A surface of short strands and loops, where aromatic and aliphatic side chains lie among charged ones, poses a mixed chemical problem: a binder has to cover the nonpolar parts without leaving polar groups stripped of water and short of partners. The target here is a YdhG-like domain-containing protein from Geodermatophilaceae, and the binder is a nanobody (VHH).

Target sequence: MPTDPEADDLLSEHPEAVAATAQRLRTVLLEAHPQLEERVRRGWHSINYRDPVAGFVCAIFPTADRVQLVFEHGARLPDPEGRLSGTGKQVRTLDLTTPEEVDAAVVATFLDHAVELGAALRSR

Starting nanobody: QLQLVESGGGLVQAGGSLRLSCTASGSNDILGWFRQGPGKEREFVAYILKDDDVQYYADSVKGRFTISRDNAKNTLYLQMNSLKSEDTAVYYCAAMGEIFDEPTVWGKGTRVTVSS

The predicted pose of the binder on its target:
Amino acid sequence: MPTDPEADDLLSEHPEAVAATAQRLRTVLLEAHPQLEERVRRGWHSINYRDPVAGFVCAIFPTADRVQLVFEHGARLPDPEGRLSGTGKQVRTLDLTTPEEVDAAVVATFLDHAVELGAALRSR
Amino acid sequence: QLQLVESGGGLVQAGGSLRLSCTASGSNDILGWFRQGPGKEREFVAYILKDDDVQYYADSVKGRFTISRDNAKNTLYLQMNSLKSEDTAVYYCAAMGEIFDEPTVWGKGTRVTVSS
């Protein structure tokens, strides 16, 4: 499992609900795509996920009151139920405040598309 | 390739204010500020996501610094108020994406000196 041991330390800096939500997200992401490399970026205060083919696909940004799962090319991801937030050209986020809000199937589906999209973009 | 150009640094008295700018050559939805003080490692200051109401700040600058973005101008700002001598540093703009993997795309930096 290519997990980063610094993630527990980073998350410990946040309220229990935020930390638990982020830990749930970590589990869901890595169970759905075990090939992802997890890397804490202390400089960015994030937990980043990289696919060997697609490159950077998403990151967990814990904040004081919520967790943001950030997709670099989120605007291109299928989102028929309107679950992603954002108005920029590319980046979208899934905003979560409790572990119960983390729907494994929803997260895995966004992640599937993000990996496929990233791979396609890097190939040409 | 994404290029970042910082400006707005200078000499300012403690308690004063300064506004930094970062102009990006390409489109990017996630930008941040970092700084490197004398004899210190580069440290995170703030980031902003695309919707402007999602911001995160280092504890040392919370309540004093405000990050913002003008998407029409492709410009990132850092408004620095109530400046302290420990804010003296070279400030760098940085971009997120594949850059987070290695290496982060950095601007050239702009120097801020806070005198007592």

Numbering runs sequentially along each chain and follows no antibody scheme. All structures and outcomes are computed, with no measured affinity behind them. In each round a script makes swaps in the parent sequence, the best design so far. The starting nanobody has no reliably predicted position on the target, so its contacts are unknown.

Round 1 makes G32R, on the strand after the binder's first variable loop (CDR1), and F100N in CDR3. The variant ranks worse. A charge replaces glycine and a small amide replaces a phenyl ring, but neither design is placed well enough for contacts to explain the loss.

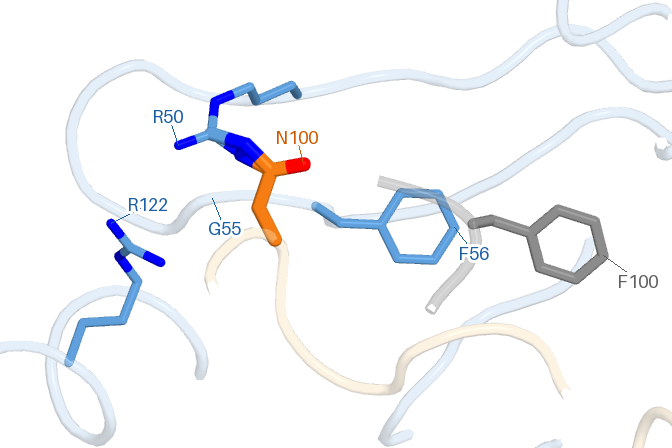
F100N near target R50, F56 and R122, with the parent overlaid on the new pose, the old side chain gray, the new one orange and target residues blue. Here and below, any dashes link polar atoms that lie close in one sampled model; the discussion ignores those that don't recur across predictions.

Round 2 pairs F100S with D101S and is predicted to bind worse. CDR3 gives up an aromatic ring and a negative charge for small hydroxyl groups. The placement stays uncertain, and the two effects cannot be separated.

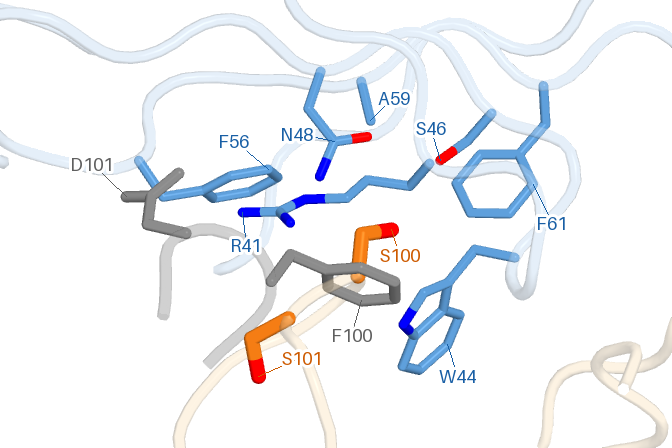
F100S and D101S, with target R41, W44, F56 and F61.

With D29F in CDR1 and E98S in CDR3, round 3 ranks about level with the parent sequence. Contacts can be read in this variant: binder S98 hydrogen-bonds to target E72, while F29 finds no consistent partner. Neither swap is kept.

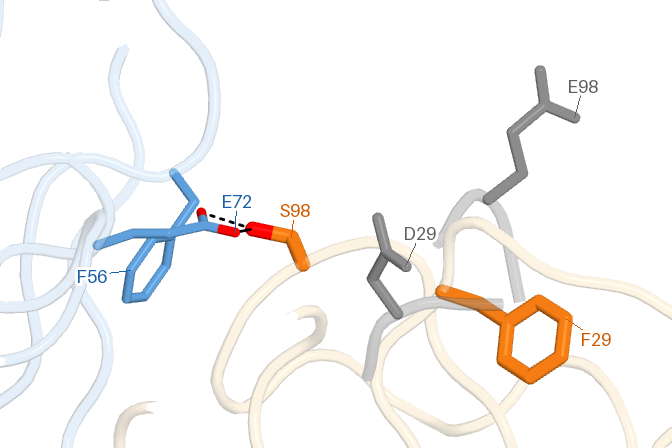
D29F and E98S near target F56 and E72, with the parent overlaid on the new pose.

Round 4 brings Y47Q, at the approach to CDR2, and D101T. Predicted binding is essentially unchanged. Binder Q47 rests against target W44, and the backbone of T101 hydrogen-bonds to the same tryptophan, yet these contacts bring no net advantage.

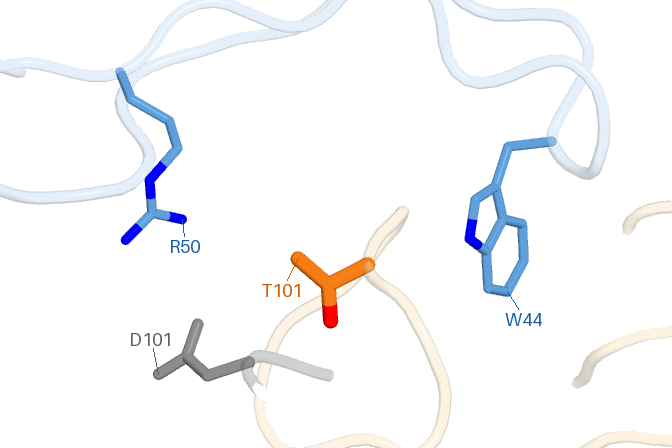
D101T near target W44 and R50, with the parent overlaid on the new pose.

S27E, G32F and K50Y make up round 5, which ranks about the same. The binder gains a carboxylate in CDR1, a ring just beyond it and another in CDR2, but still has no dependable orientation on the target.

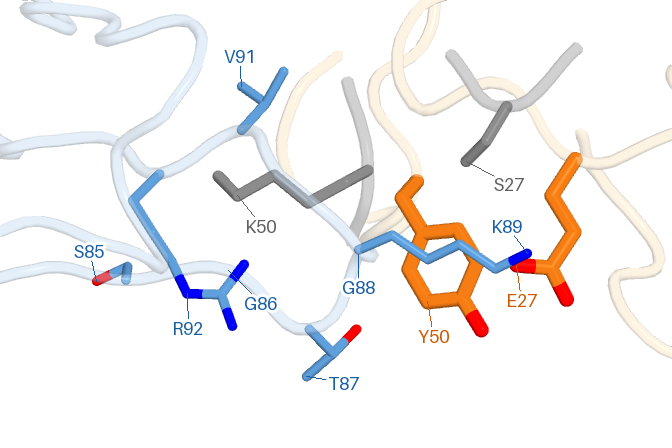
K50Y and S27E beside the target stretch from S85 to R92.

Round 6 combines A94I, at the base of CDR3, with F100Q, and is expected to be a weaker binder. One position grows bulkier and the other turns polar. The modelled complex is too uncertain to show which matters.

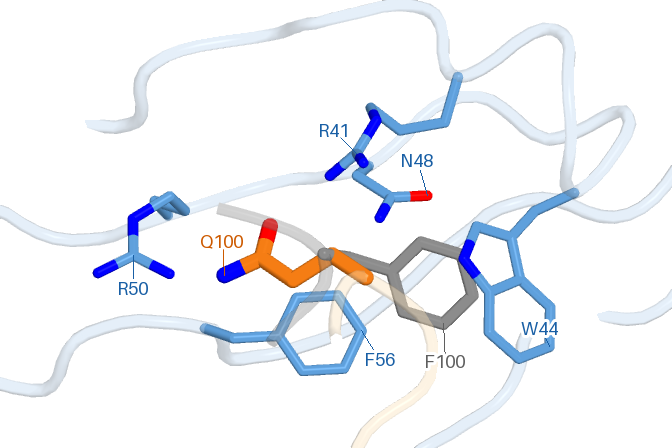
F100Q, with target R41, W44, N48 and F56.

In round 7, Y47L and K50W leave the ranking about where it was. Binder L47 lies against target W44, as glutamine does in round 4, so quite different side chains can reach that ring. The large indole of binder W50 makes no lasting contact.

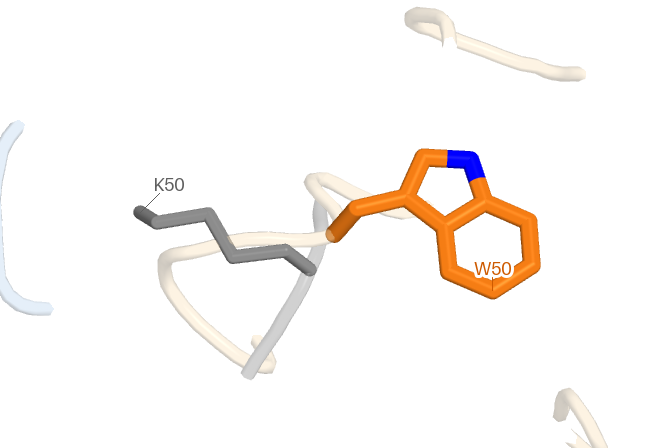
K50W, with the parent overlaid on the new pose and no target residue near enough to draw.

Round 8 tries D53N, G97P and F100Y, and ranks worse. Proline restricts the CDR3 backbone, tyrosine adds a hydroxyl to the ring, and asparagine removes a CDR2 charge. There are no trustworthy contacts to distinguish these effects, and the starting nanobody remains the parent sequence.

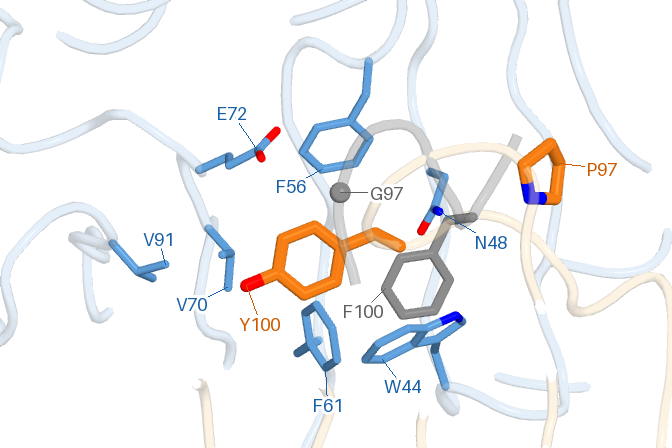
F100Y and G97P, with target W44, F56, F61, V70 and E72.

Round 9 puts D29F and L31M into CDR1, and the result is predicted to bind better. The binder now takes a defined position, although F29 only grazes target E72 and M31 only brushes target W44. Such light contacts do not explain the gain well. D29F brings no improvement alongside E98S in round 3, so it cannot take the credit alone. Both swaps enter the parent sequence.

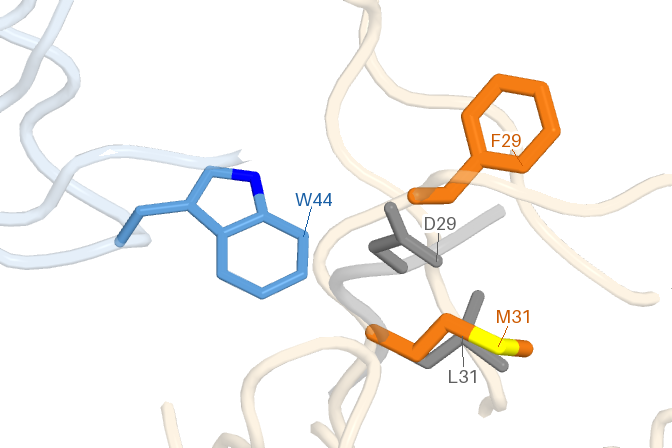
D29F and L31M near target W44, with the previous parent overlaid on the new pose.

G32A and D51I, in round 10, rank far worse. In the parent sequence, G32 sits at the edge of target W44 and D51 lies against target G88, whereas the variant has no settled placement. A methyl group may crowd the tryptophan, or isoleucine may suit the exposed backbone of the target loop poorly. The larger G32F passes without a net penalty in round 5, on a different parent, so a strict need for glycine is not established.

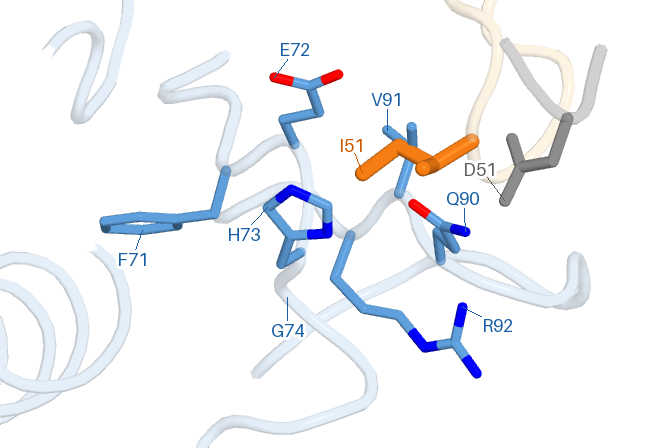
D51I near target E72, H73, Q90 and V91, with the variant overlaid on the parent's pose.

Round 11 makes Y47F, A94V and F100I, and is expected to be a much weaker binder. Beforehand, binder Y47 packs against target W44 and F61, A94 meets W44, and F100 lightly touches target N48. Afterwards the binder cannot be placed reliably. The lost hydroxyl, the extra bulk beside the tryptophan and the lost ring are all possible causes.

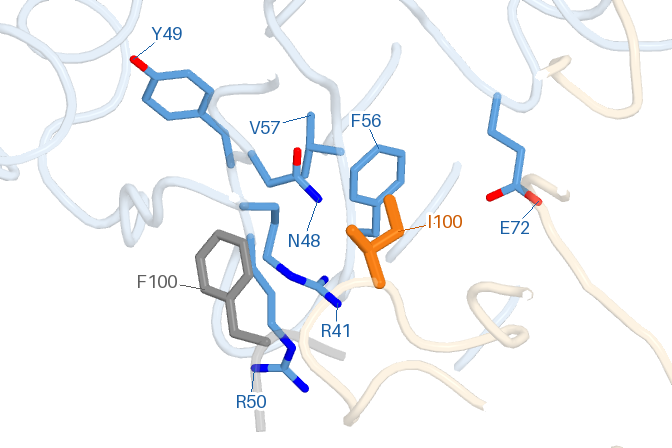
F100I near target N48, R50, F56 and E72, with the variant overlaid on the parent's pose.

Round 12 changes CDR2 with D53H and V54L, and ranks no differently to speak of. Binder D53 only skims target T87, while H53 packs against target G86 and T93. Leucine likewise turns a faint contact with target Q68 into a fuller one. Added packing on these largely polar groups does not translate into a better ranking, and the parent sequence stays.

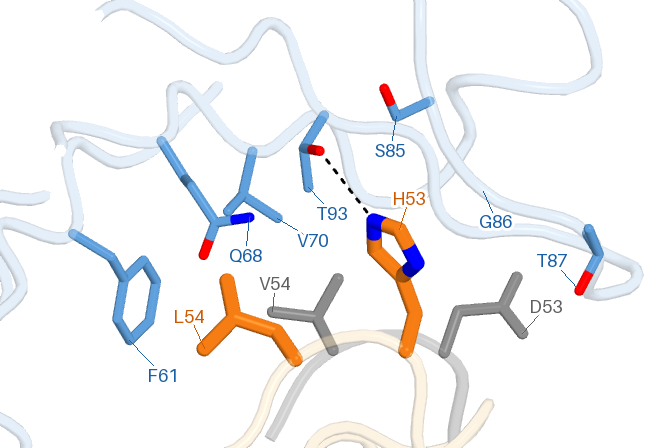
D53H and V54L, with target Q68, G86, T87 and T93.

Round 13 changes CDR2 with L49F and V54T, and is predicted to bind far better. Binder L49 reaches only target V70, whereas F49 spreads across F61, Q68 and V70 on the target's strands. V54 has only a glancing contact with Q68, but T54 packs against target T63 and Q68 and hydrogen-bonds to R66 and Q68. Threonine keeps the branched shape of valine while adding a hydroxyl, which plausibly suits this polar rim better than either valine or the leucine of round 12.

The whole binder also shifts, and its D51 now meets target G86 and hydrogen-bonds to the backbone and side chain of T87. The gain may come from the ring, the hydroxyl, the new position or all of them. Both swaps are carried forward.

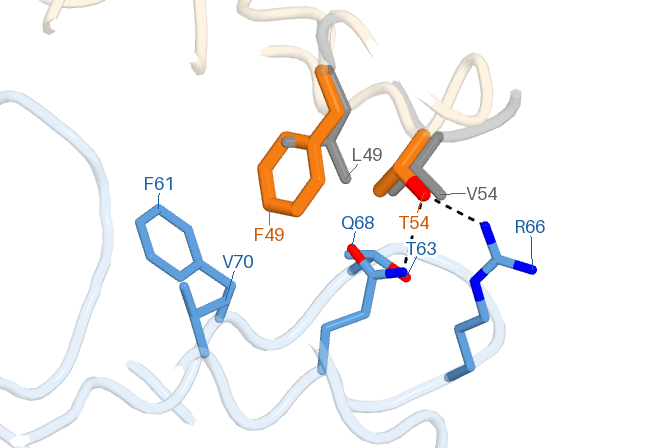
L49F and V54T near target F61, T63, R66, Q68 and V70, with the previous parent overlaid on the new pose.

I99V and F100S follow in round 14, which ranks far worse. In the parent sequence, F100 now nestles among target F56, V70, E72 and V91, with its backbone hydrogen-bonded to E72. S100 keeps only F56 from that group, and its backbone bonds to target R41 instead. V99 loses the faint contacts of I99 with target E72 and Q90, and binder D51 slips from G86 and T87 to G88. The likeliest reading is that serine cannot fill the space the ring occupies, though I99V may contribute.

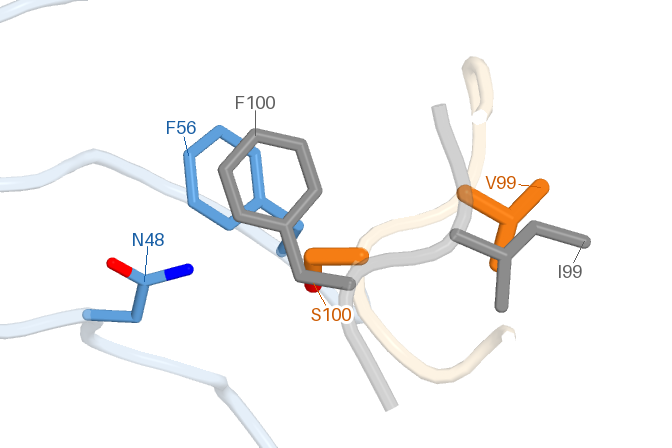
F100S and I99V near target N48 and F56, with the parent overlaid on the new pose.

Round 15 introduces D51N and F100W, and the variant is expected to be a far weaker binder. W100 retains target F56 but leaves V70, E72 and V91 for N48, A59 and F61, with a backbone hydrogen bond to R41. N51 only skirts the target loop from G86 to V91, without the bonds to T87. Binder T54 also loses target T63, and binder Y56 loses its hydrogen bond to target H45. A close approach of like charges, binder D52 and target D95, disappears without rescuing the design. The indole may be too large for the phenylalanine site, but its effect is entangled with that of D51N.

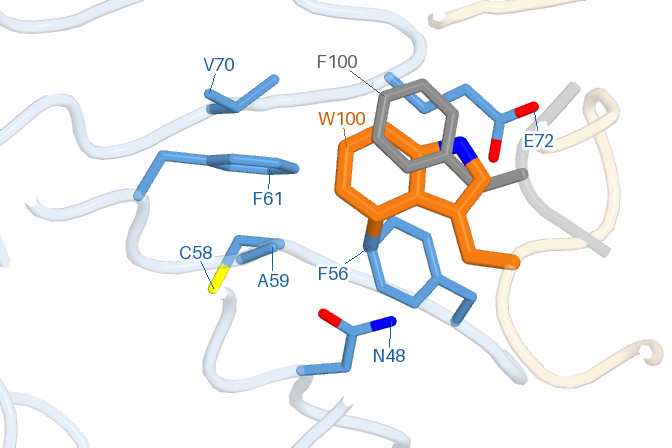
F100W, with target N48, F56, A59, F61, V70 and E72.

Round 16 makes I30L, D52G and M96R, and ranks better. L30 keeps the packing of isoleucine against target W44 and F61. R96 lies against W44 as methionine does, and its positive charge could interact favorably with the aromatic face. G52 gives up the salt bridge of D52 with target R66 and its hydrogen bond to Q68, but also escapes the nearby negative charge of target D95.

Elsewhere, new packing joins binder F44 to target H45, Y47 to target T63, and T54 to target R66, while D51 loses its hold on G86 and T87. Removing the aspartate at 52 may let CDR2 settle more comfortably, although no swap is tested alone. All three are kept.

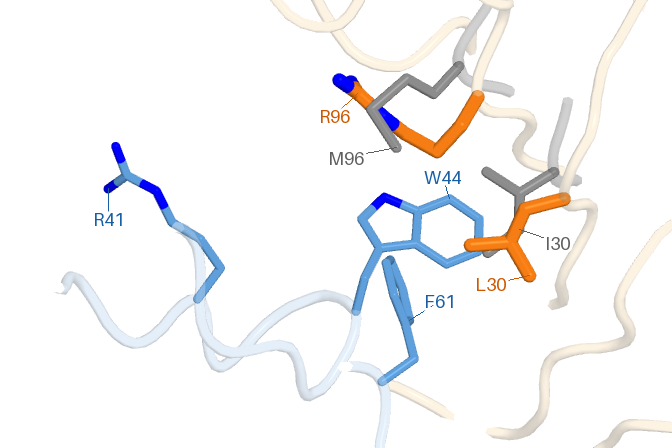
I30L and M96R, with target R41, W44 and F61.

The round 16 design is the best overall. It carries D29F, I30L, L31M, L49F, D52G, V54T and M96R, has a confidently modelled interface, and is predicted to bind far better than the start.

Final nanobody: QLQLVESGGGLVQAGGSLRLSCTASGSNFLMGWFRQGPGKEREFVAYIFKDGDTQYYADSVKGRFTISRDNAKNTLYLQMNSLKSEDTAVYYCAARGEIFDEPTVWGKGTRVTVSS

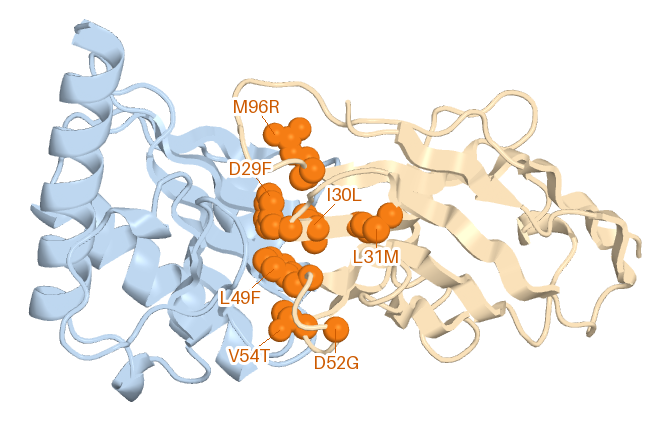
The final complex, with the target pale blue, the binder pale orange and side chains that differ from the start as orange spheres.

The predictions favor a binder that covers the target's exposed aromatic and aliphatic groups with well-fitted side chains. Target W44 is surrounded by binder L30, F34, Y47, A94, R96 and T104, the last of which also hydrogen-bonds to it. Phenyl rings at binder 29 and 49 cover target F61 and V70, and F100 extends the packing to target F56 and E72. Phenylalanine appears to be preferred at 100: every variant carrying N, S, Q, Y, I or W there ranks worse, though always in company with other swaps.

Around this core, the models favor polar groups with specific partners. Binder T54 offers a small hydroxyl-bearing side chain to target Q68, Y47 bonds to the backbone of target P62, Y56 bonds to target H14, and Q55 pairs backbone to backbone with target A64. Among the binder's acidic residues, E98 engages the target backbone from K89 to V91, and D101 forms a salt bridge with target R50.

The predictions argue against replacing F100, and more tentatively against enlarging A94 or keeping an acid at binder 52 near target D95. D51 is safer left alone, since both variants that replace it rank far worse, even though its bonds to target T87 prove dispensable. Extra bulk at binder 50, 53 or 54 brings no predicted benefit in the combinations tried, which suggests that added size helps only where it matches the surface beneath it.